User: What chemical problem does this site on the pyridoxamine 5'-phosphate oxidase-related FMN-binding protein from Alphaproteobacteria pose for a 93-residue minibinder?

The target sequence is MPATLSPDVIALLDSAATIKVLATVDANGAPDAVEKPSLHHGGDGTIHVLEFLETSAANRNLTHTIWYGGSVSVALHGADGHRVQIKGRPVKLHITGPLFQSHYVRSRETLGDVDLAGVWVIEPDEVIDERFEKVRAREDAAHPDFIHLDRIAV

The starting binder is MSLKDFLKEMLSAFSEEEKEAAKEQAKKLKDPEDIYQILKDIVFFYLEAVGLVENQSLFVSLKNELIKEFIKENGNISPDEFAKMIINIIDSL

A model of the two together, with the target as the first chain:
């Protein structure tokens, strides 16, 4: 069920220096991936993301996903090379209320004449360290008898 | 146009699968704030059904008008009462 975000992953998610990509899937199974700099920790173990257009592919795909089930993915690439994939599910969209209003006001103060369309809440289900060395170590541990093509003959 | 007339027009454009999904979403509501999400989602799926979902200004206009009518007629409705209204409208189609 839900996965826990470790402090290191939260720091990665909340850093302005991290490249943050939201991957969603439309009703036909076609993927979309877009940079969403507003991705951040919601303070309660969830991931929040701001949406400014009702018609964006991400917003449409999240709407289909919350209604019909399915998953989304957040890809994080830290300035230091830290790579994490967080798989999860949209669980709520705020278009009113205190959380929405706080982001609406802040967005207008920092970005000017914009109208926040909503704040999506994504519940994490799986956290995967995607650094190449970590992926290779997991492969080696899972398949200890794997022999590379250029191994030394005996 | 009244809220019920508005909803009836939009929900009549839904497929049978979409009508059932709308009932399930309405039954899951626990927070009155989430009613606004469902109203927006009904507009979204309506515009998708009629081929106009890419029109940002139309989407925003219909969403705001629907929410305005909701607040005017039903500002203190409980999630359970809202779910019954949605189910009754769909069942009347």
């Amino acid at each position: 069920m839900p996965a826990t975000l470790s402090p290191d992953v939260i720091a990665l998610l909340d850093s302005a220096a991290t490249i943050k990509v939201l991957a969603t899937v439309d009703a036909n199974g076609a993927p979309d991936a877009v940079e969403k700099p507003s991705l951040h920790h919601g303070g309660d173990g969830t991931i929040h993301v701001l949406e400014f257009l009702e018609t964006s592919a991400a917003n449409r795909n999240l709407t289909h996903t919350i209604w019909y089930g399915g998953s989304v993915s957040v890809a994080l690439h830290g300035a230091d090379g830290h790579r994490v994939q967080i798989k999860g599910r949209p669980v709520k969209l705020h278009i009113t209320g205190p959380l929405f209003q706080s982001h609406y006001v802040r967005s207008r103060e920092t970005l000017g004449d914009v109208d926040l369309a909503g704040v999506w809440v994504i519940e994490p289900d799986e956290v995967i360290d995607e650094r190449f060395e970590k992926v290779r170590a997991r492969e080696d541990a899972a398949h200890p008898d794997f022999i590379h093509l250029d191994r030394i003959a005996v | 146009m009244s809220l019920k007339d508005f909803l009836k027009e939009m929900l009549s454009a839904f497929s049978e699968e979409e009508k059932e999904a709308a009932k399930e979403q309405a039954k899951k509501l626990k927070d009155p704030e989430d009613i606004y999400q469902i109203l927006k989602d009904i507009v979204f799926f309506y515009l998708e059904a009629v081929g106009l979902v890419e029109n940002q200004s139309l989407f925003v206009s219909l969403k705001n008008e629907l929410i305005k009518e909701f607040i005017k007629e039903n500002g203190n409705i409980s999630p359970d009462e809202f779910a019954k209204m949605i189910i009754n409208i769909i069942d009347s189609l």

Advisor: The binder has to cover greasy side chains while satisfying the polar groups among them. A target helix presents aromatic W67 and Y68 alongside R60, T63 and H64. Nearby, a strand and loops offer hydrophobic L93 and I95, charged K92 and E54, and exposed backbone. All structures and binding outcomes here are computed, not measured.

User: What is your best estimate of the effect on binding of changing the binder's A to V at position 21 and Q to G at position 25?

Advisor: It weakens, by this prediction. Both positions lie in the binder's second helix. V21 touches the target's W67 and Y68, as alanine does. Q25, however, rests against W67 and hydrogen-bonds to its backbone, and glycine keeps neither contact. That loss, plus glycine's poor fit in helices, is a plausible cause. The starting binder remains the best design so far.

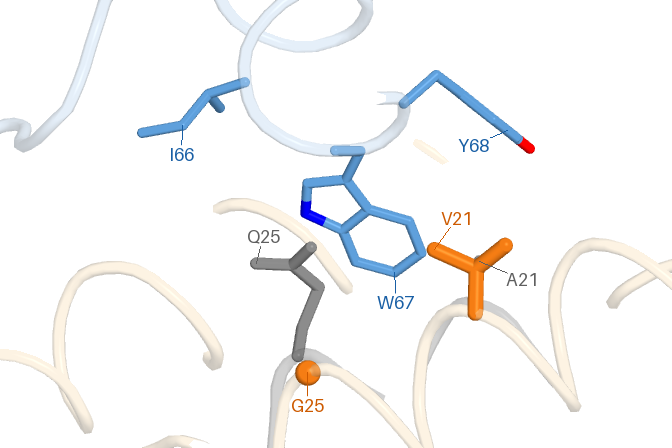
A to V at position 21 and Q to G at position 25 near the target's I66, W67 and Y68, with old side chains gray, new ones orange and target residues blue. In every panel, a dashed line is a polar contact in that particular model; a bond that most other predictions lack is treated as absent in the text.

User: Up, down or flat: binding after F to L at position 14 and Q to E at position 25?

Advisor: Far down, in the prediction. From a binder loop, F14 reaches the target's W67, while the smaller leucine makes no lasting contact. E25 still lies against W67 but loses the backbone hydrogen bond, probably because glutamate cannot donate one. Either edit could be responsible.

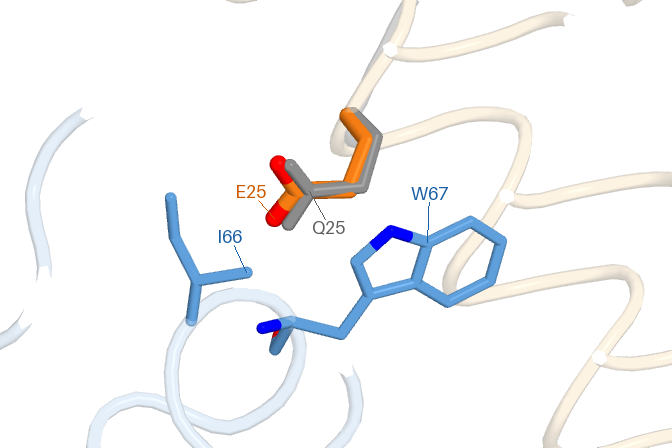
Q to E at position 25, beside the target's I66 and W67.

User: Do A to Q at position 22 and Q to K at position 56 strengthen the binder's hold?

Advisor: No, predicted binding gets much weaker. Position 22 touches the target's W67 either way. Q56, in the binder's fourth helix, nestles against the target's L53, E54 and T55, hydrogen-bonding to the backbone of E54 and T55 and to the T55 side chain. Lysine only grazes T55, which suggests that this loop suits an amide able to both donate and accept hydrogen bonds.

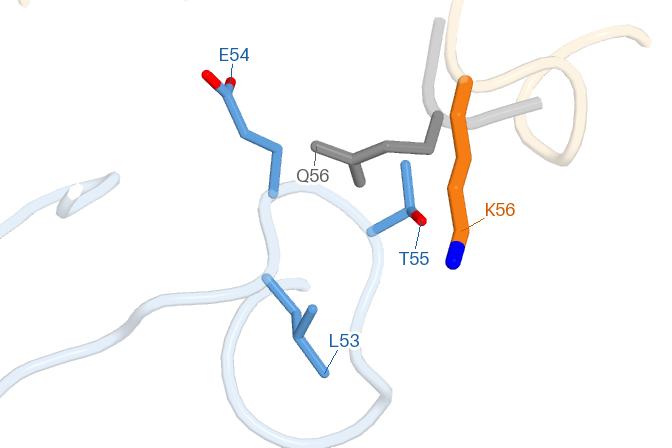
Q to K at position 56, with the target's L53, E54 and T55.

User: Is A to W at position 21 with D to N at position 41 harmful or helpful?

Advisor: Very harmful, the prediction says. W21 keeps the contacts with the target's W67 and Y68 and adds a hydrogen bond to the W67 backbone. In the binder's third helix, N41 trades aspartate's hydrogen bond to W67 for one to the target's T63 backbone. The binder's Q25 and Q37 lose their hydrogen bonds to target backbone, so the bulky ring or the lost charge may be shifting the fit.

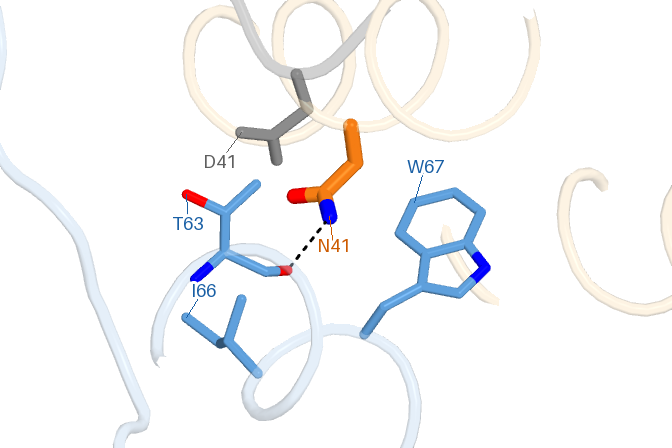
D to N at position 41, near the target's T63, I66 and W67.

User: Explain what I to A at position 38 and F to N at position 44 do to binding.

Advisor: They are predicted to impair it severely, and the candidate has no reliable bound arrangement. Both sit in the third helix. F44 ordinarily covers the target's R60, T63 and H64, a broad surface that asparagine would struggle to span. I38 has no persistent target contact, but shrinking it might unsettle the binder's own fold.

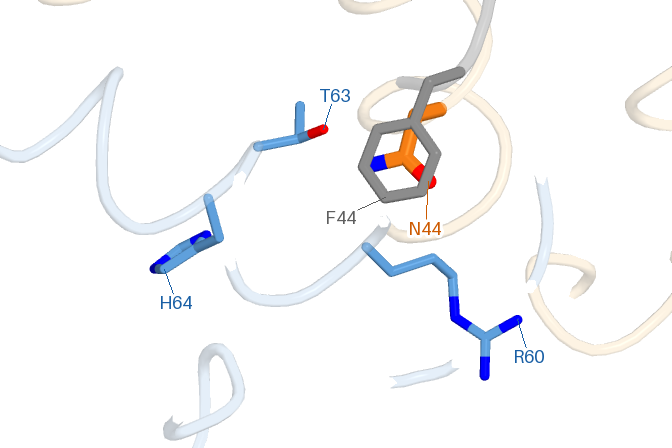
F to N at position 44, with the target's R60, T63 and H64.

User: Would A to M at position 22 and K to F at position 40 make a stronger or weaker candidate?

Advisor: Neither; its predicted binding is about equivalent. M22 still touches the target's W67. In the third helix, F40 gives up lysine's hydrogen bond to the target's T63, stays against I95 and also reaches E54 and L93. Added packing may offset lost hydrogen bonds, including the one from the binder's Q25. The starting binder is still the best design so far.

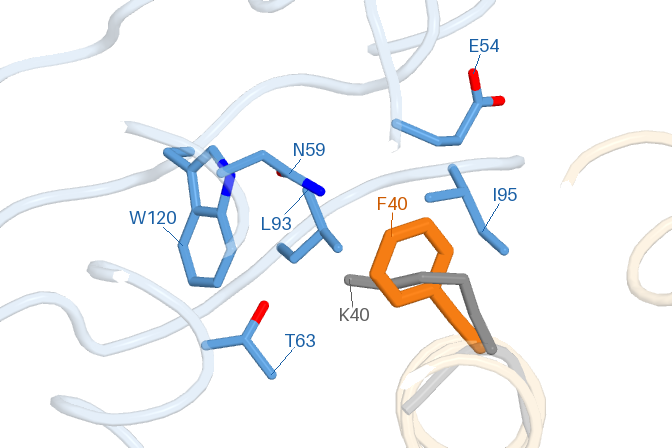
K to F at position 40, among the target's E54, T63, L93 and I95.

User: What is your estimate for A to V at position 21 with L to I at position 29?

Advisor: Binding strengthens, by this prediction. V21 meets the target's W67 and Y68, as alanine does, and may fill the space against those rings more snugly. Loop position 29 has no steady target contact before or after, and the binder's Q56 gains a hydrogen bond to the target's E54. Neither edit can claim sole credit, though valine's success here points to glycine as the trouble in the first candidate. Both edits carry forward in the best design so far.

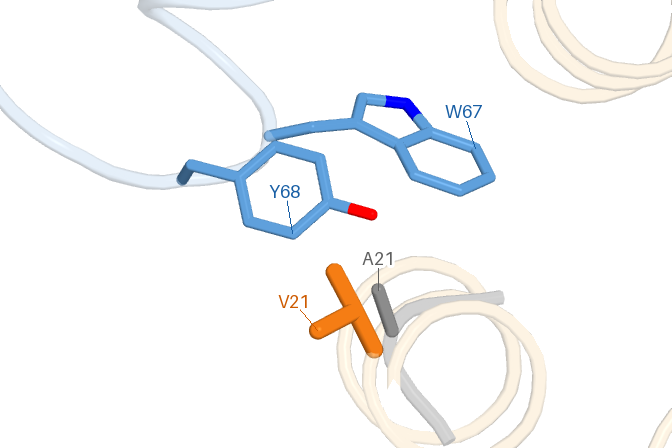
A to V at position 21, against the target's W67 and Y68.

User: Up, down or flat after E to Y at position 33 and F to R at position 45?

Advisor: Sharply down, as modelled, with no trustworthy placement on the target. Both positions are in the third helix. Before the edits, E33 hydrogen-bonds to the target's T96 and the G97 backbone, while F45 lies against T63, H64, W67 and Y68. Putting a charge into that largely aromatic patch is probably costly, and tyrosine may also fit poorly.

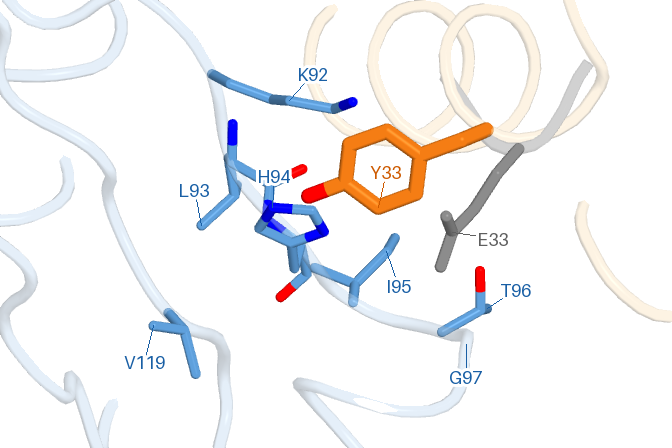
E to Y at position 33, laid onto the earlier design's pose, near the target's H94, T96 and G97.

User: Do D to E at position 5 and D to E at position 41 strengthen the hold?

Advisor: Yes, predicted binding strengthens. Position 5, in the first helix, has no steady target contact in either form. E41 keeps aspartate's packing and hydrogen bond with the target's W67 and also reaches T63, so the extra length may help. The binder's K40 trades its hydrogen bond to T63 for a salt bridge with the target's E54, and the binder's E33 gains a hydrogen bond to H94. Both edits join V21 and I29 in the best design so far.

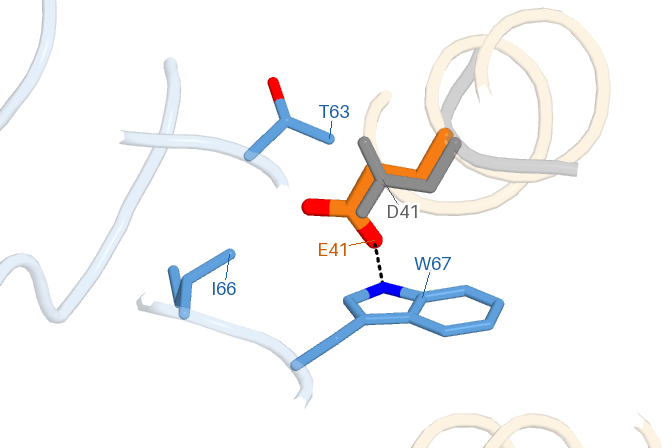
D to E at position 41, near the target's T63, I66 and W67.

User: Is D to W at position 31 with V to Y at position 60 harmful or helpful?

Advisor: Markedly harmful, according to the prediction. D31, in a binder loop, forms a salt bridge with the target's K92, which uncharged tryptophan merely brushes. In the fourth helix, position 60 goes from grazing the target's E54 to grazing D115. The likely problem is a lost charge pair with little in return.

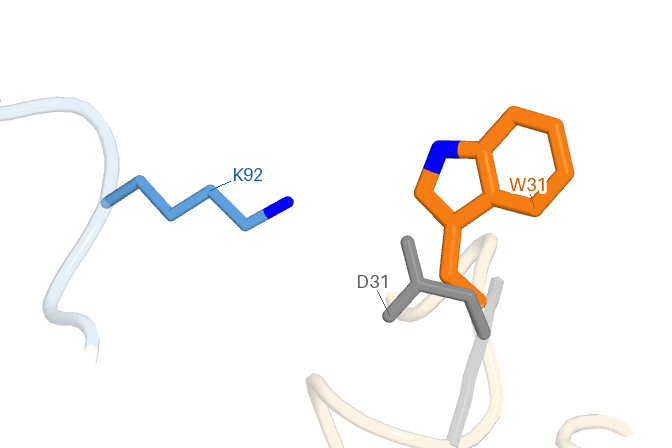
D to W at position 31, beside the target's K92.

User: Explain what Q to H at position 25 and E to H at position 33 do.

Advisor: They greatly impair modelled binding. H25 preserves glutamine's packing and backbone hydrogen bond with the target's W67. H33 moves from the target's H94 to T96 and G97. The edited residues' contacts hardly explain such a drop, but the binder's F14 loses touch with W67 and its E41 loses the hydrogen bond there, hinting at a wider shift.

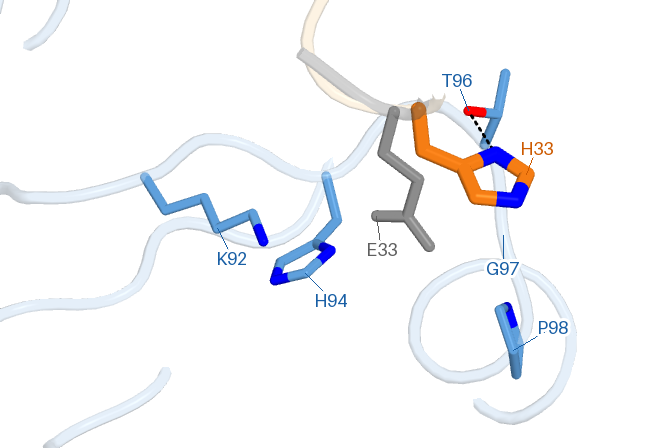
E to H at position 33, near the target's H94, T96 and G97.

User: Would E to N at position 33 and Q to V at position 56 give a stronger or weaker candidate?

Advisor: Weaker, the prediction suggests. N33 leaves the target's H94 and hydrogen-bonds to T96 and the backbone of L93, I95 and T96. V56 touches only the target's T55, and its side chain cannot replace glutamine's hydrogen bonds. New bonds at one end of the interface apparently fail to repay losses at the other.

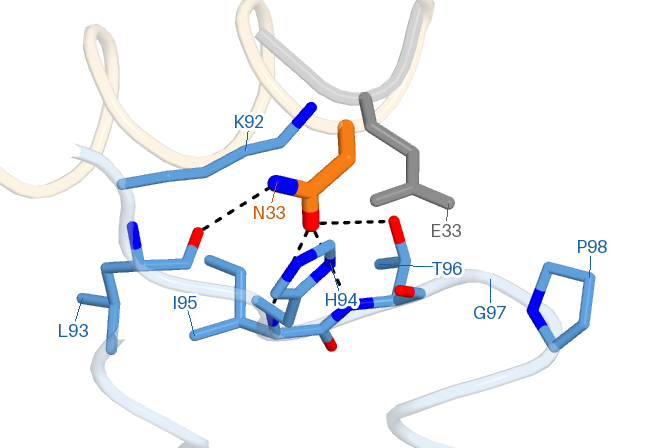
E to N at position 33, with the target's L93, H94, I95 and T96.

User: What is your estimate for V to I at position 53 and Q to I at position 56?

Advisor: Binding weakens greatly, by this prediction. V53, in a binder loop, rests on the target's R60, but isoleucine scarcely reaches it. I56 retains only contact with the target's T55. Again, a hydrocarbon side chain seems a poor partner for that loop's polar groups.

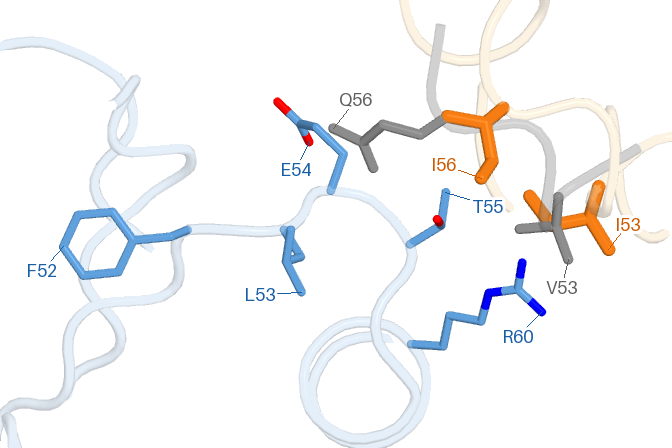
Q to I at position 56 and V to I at position 53, near the target's L53, E54, T55 and R60.

User: Up, down or flat after D to E at position 31 and F to I at position 45?

Advisor: Well down, as computed. E31 keeps the charge yet loses the salt bridge to the target's K92, so geometry seems to matter too. I45 still touches the target's W67 and Y68 but no longer T63 or H64, presumably lacking the ring's reach.

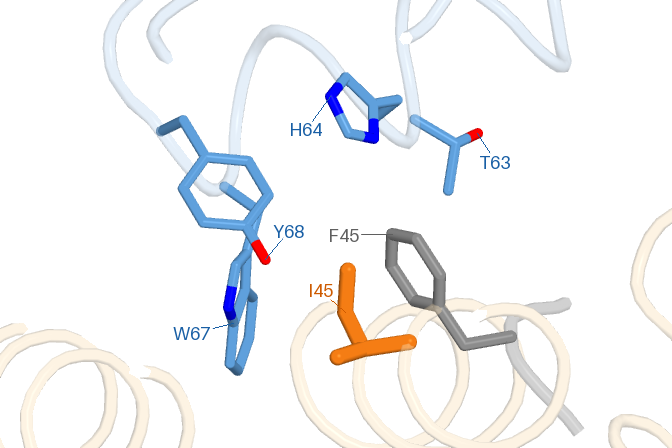
F to I at position 45, with the target's T63, H64, W67 and Y68.

User: Do E to D at position 33 and E to D at position 41 strengthen the hold?

Advisor: No, predicted binding becomes far weaker. D33 hydrogen-bonds to the target's T96 as well as H94, and D41 keeps glutamate's contacts with T63 and W67, so the local contacts do not explain it. The binder's K40 does lose its salt bridge with the target's E54, perhaps because the shorter acids reposition the helix.

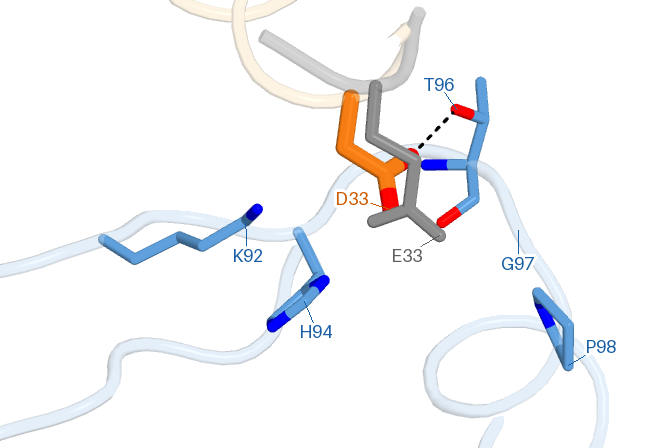
E to D at position 33, near the target's H94, T96 and G97.

User: Is E to Y at position 41 with F to L at position 45 harmful or helpful?

Advisor: Strongly harmful, in the prediction. Y41 extends its packing to the target's I66 and W120 but loses the hydrogen bond to W67. L45 keeps only W67, giving up T63, H64 and Y68. Extra bulk at 41 does not appear to make up for those losses.

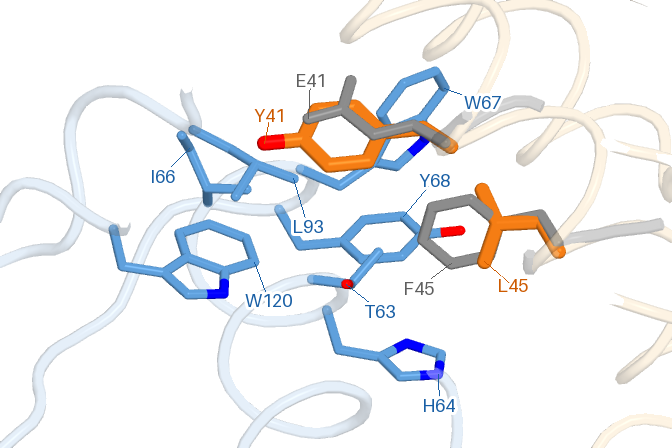
E to Y at position 41 and F to L at position 45, near the target's T63, H64, I66, W67, Y68 and W120.

User: Which design comes out best, and what does this target want?

Advisor: The best carries D to E at position 5, A to V at position 21, L to I at position 29 and D to E at position 41. It is predicted to bind better than the start, with a confidently modelled interface.

Its sequence is MSLKEFLKEMLSAFSEEEKEVAKEQAKKIKDPEDIYQILKEIVFFYLEAVGLVENQSLFVSLKNELIKEFIKENGNISPDEFAKMIINIIDSL

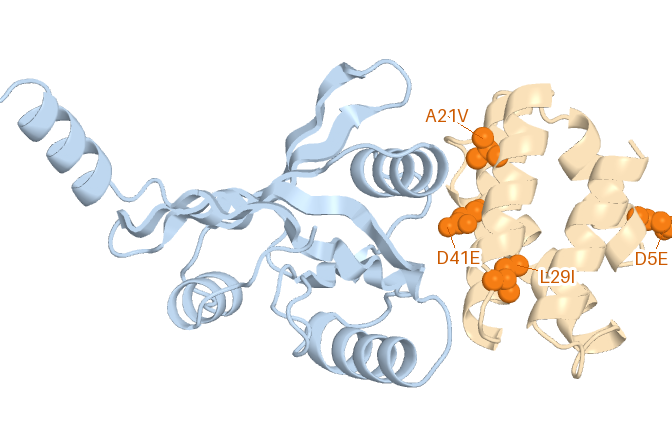
The whole final complex, with the target pale blue, the binder pale orange and side chains that differ from the start as orange spheres.

Advisor: Because the edits come in pairs, preferences at single positions are inferences. Against the target's helix, the predictions favor aromatic rings at binder positions 44 and 45, with W67 further enclosed by F14, a compact hydrophobic V21, Q25 and a hydrogen-bonding glutamate at 41.

Around that patch, they favor well-placed polar groups: glutamine at 56 for the target's L53 to T55 loop, aspartate at 31 for the target's K92, and glutamate at 33 near its H94. Position 40 appears to accept lysine or phenylalanine.

They disfavor smaller or charged replacements for the rings at 44 and 45, hydrophobic residues or lysine at 56, and glycine at 25. Even changing an acid's length can accompany a large predicted loss, and extra contacts alone do not signal a better design.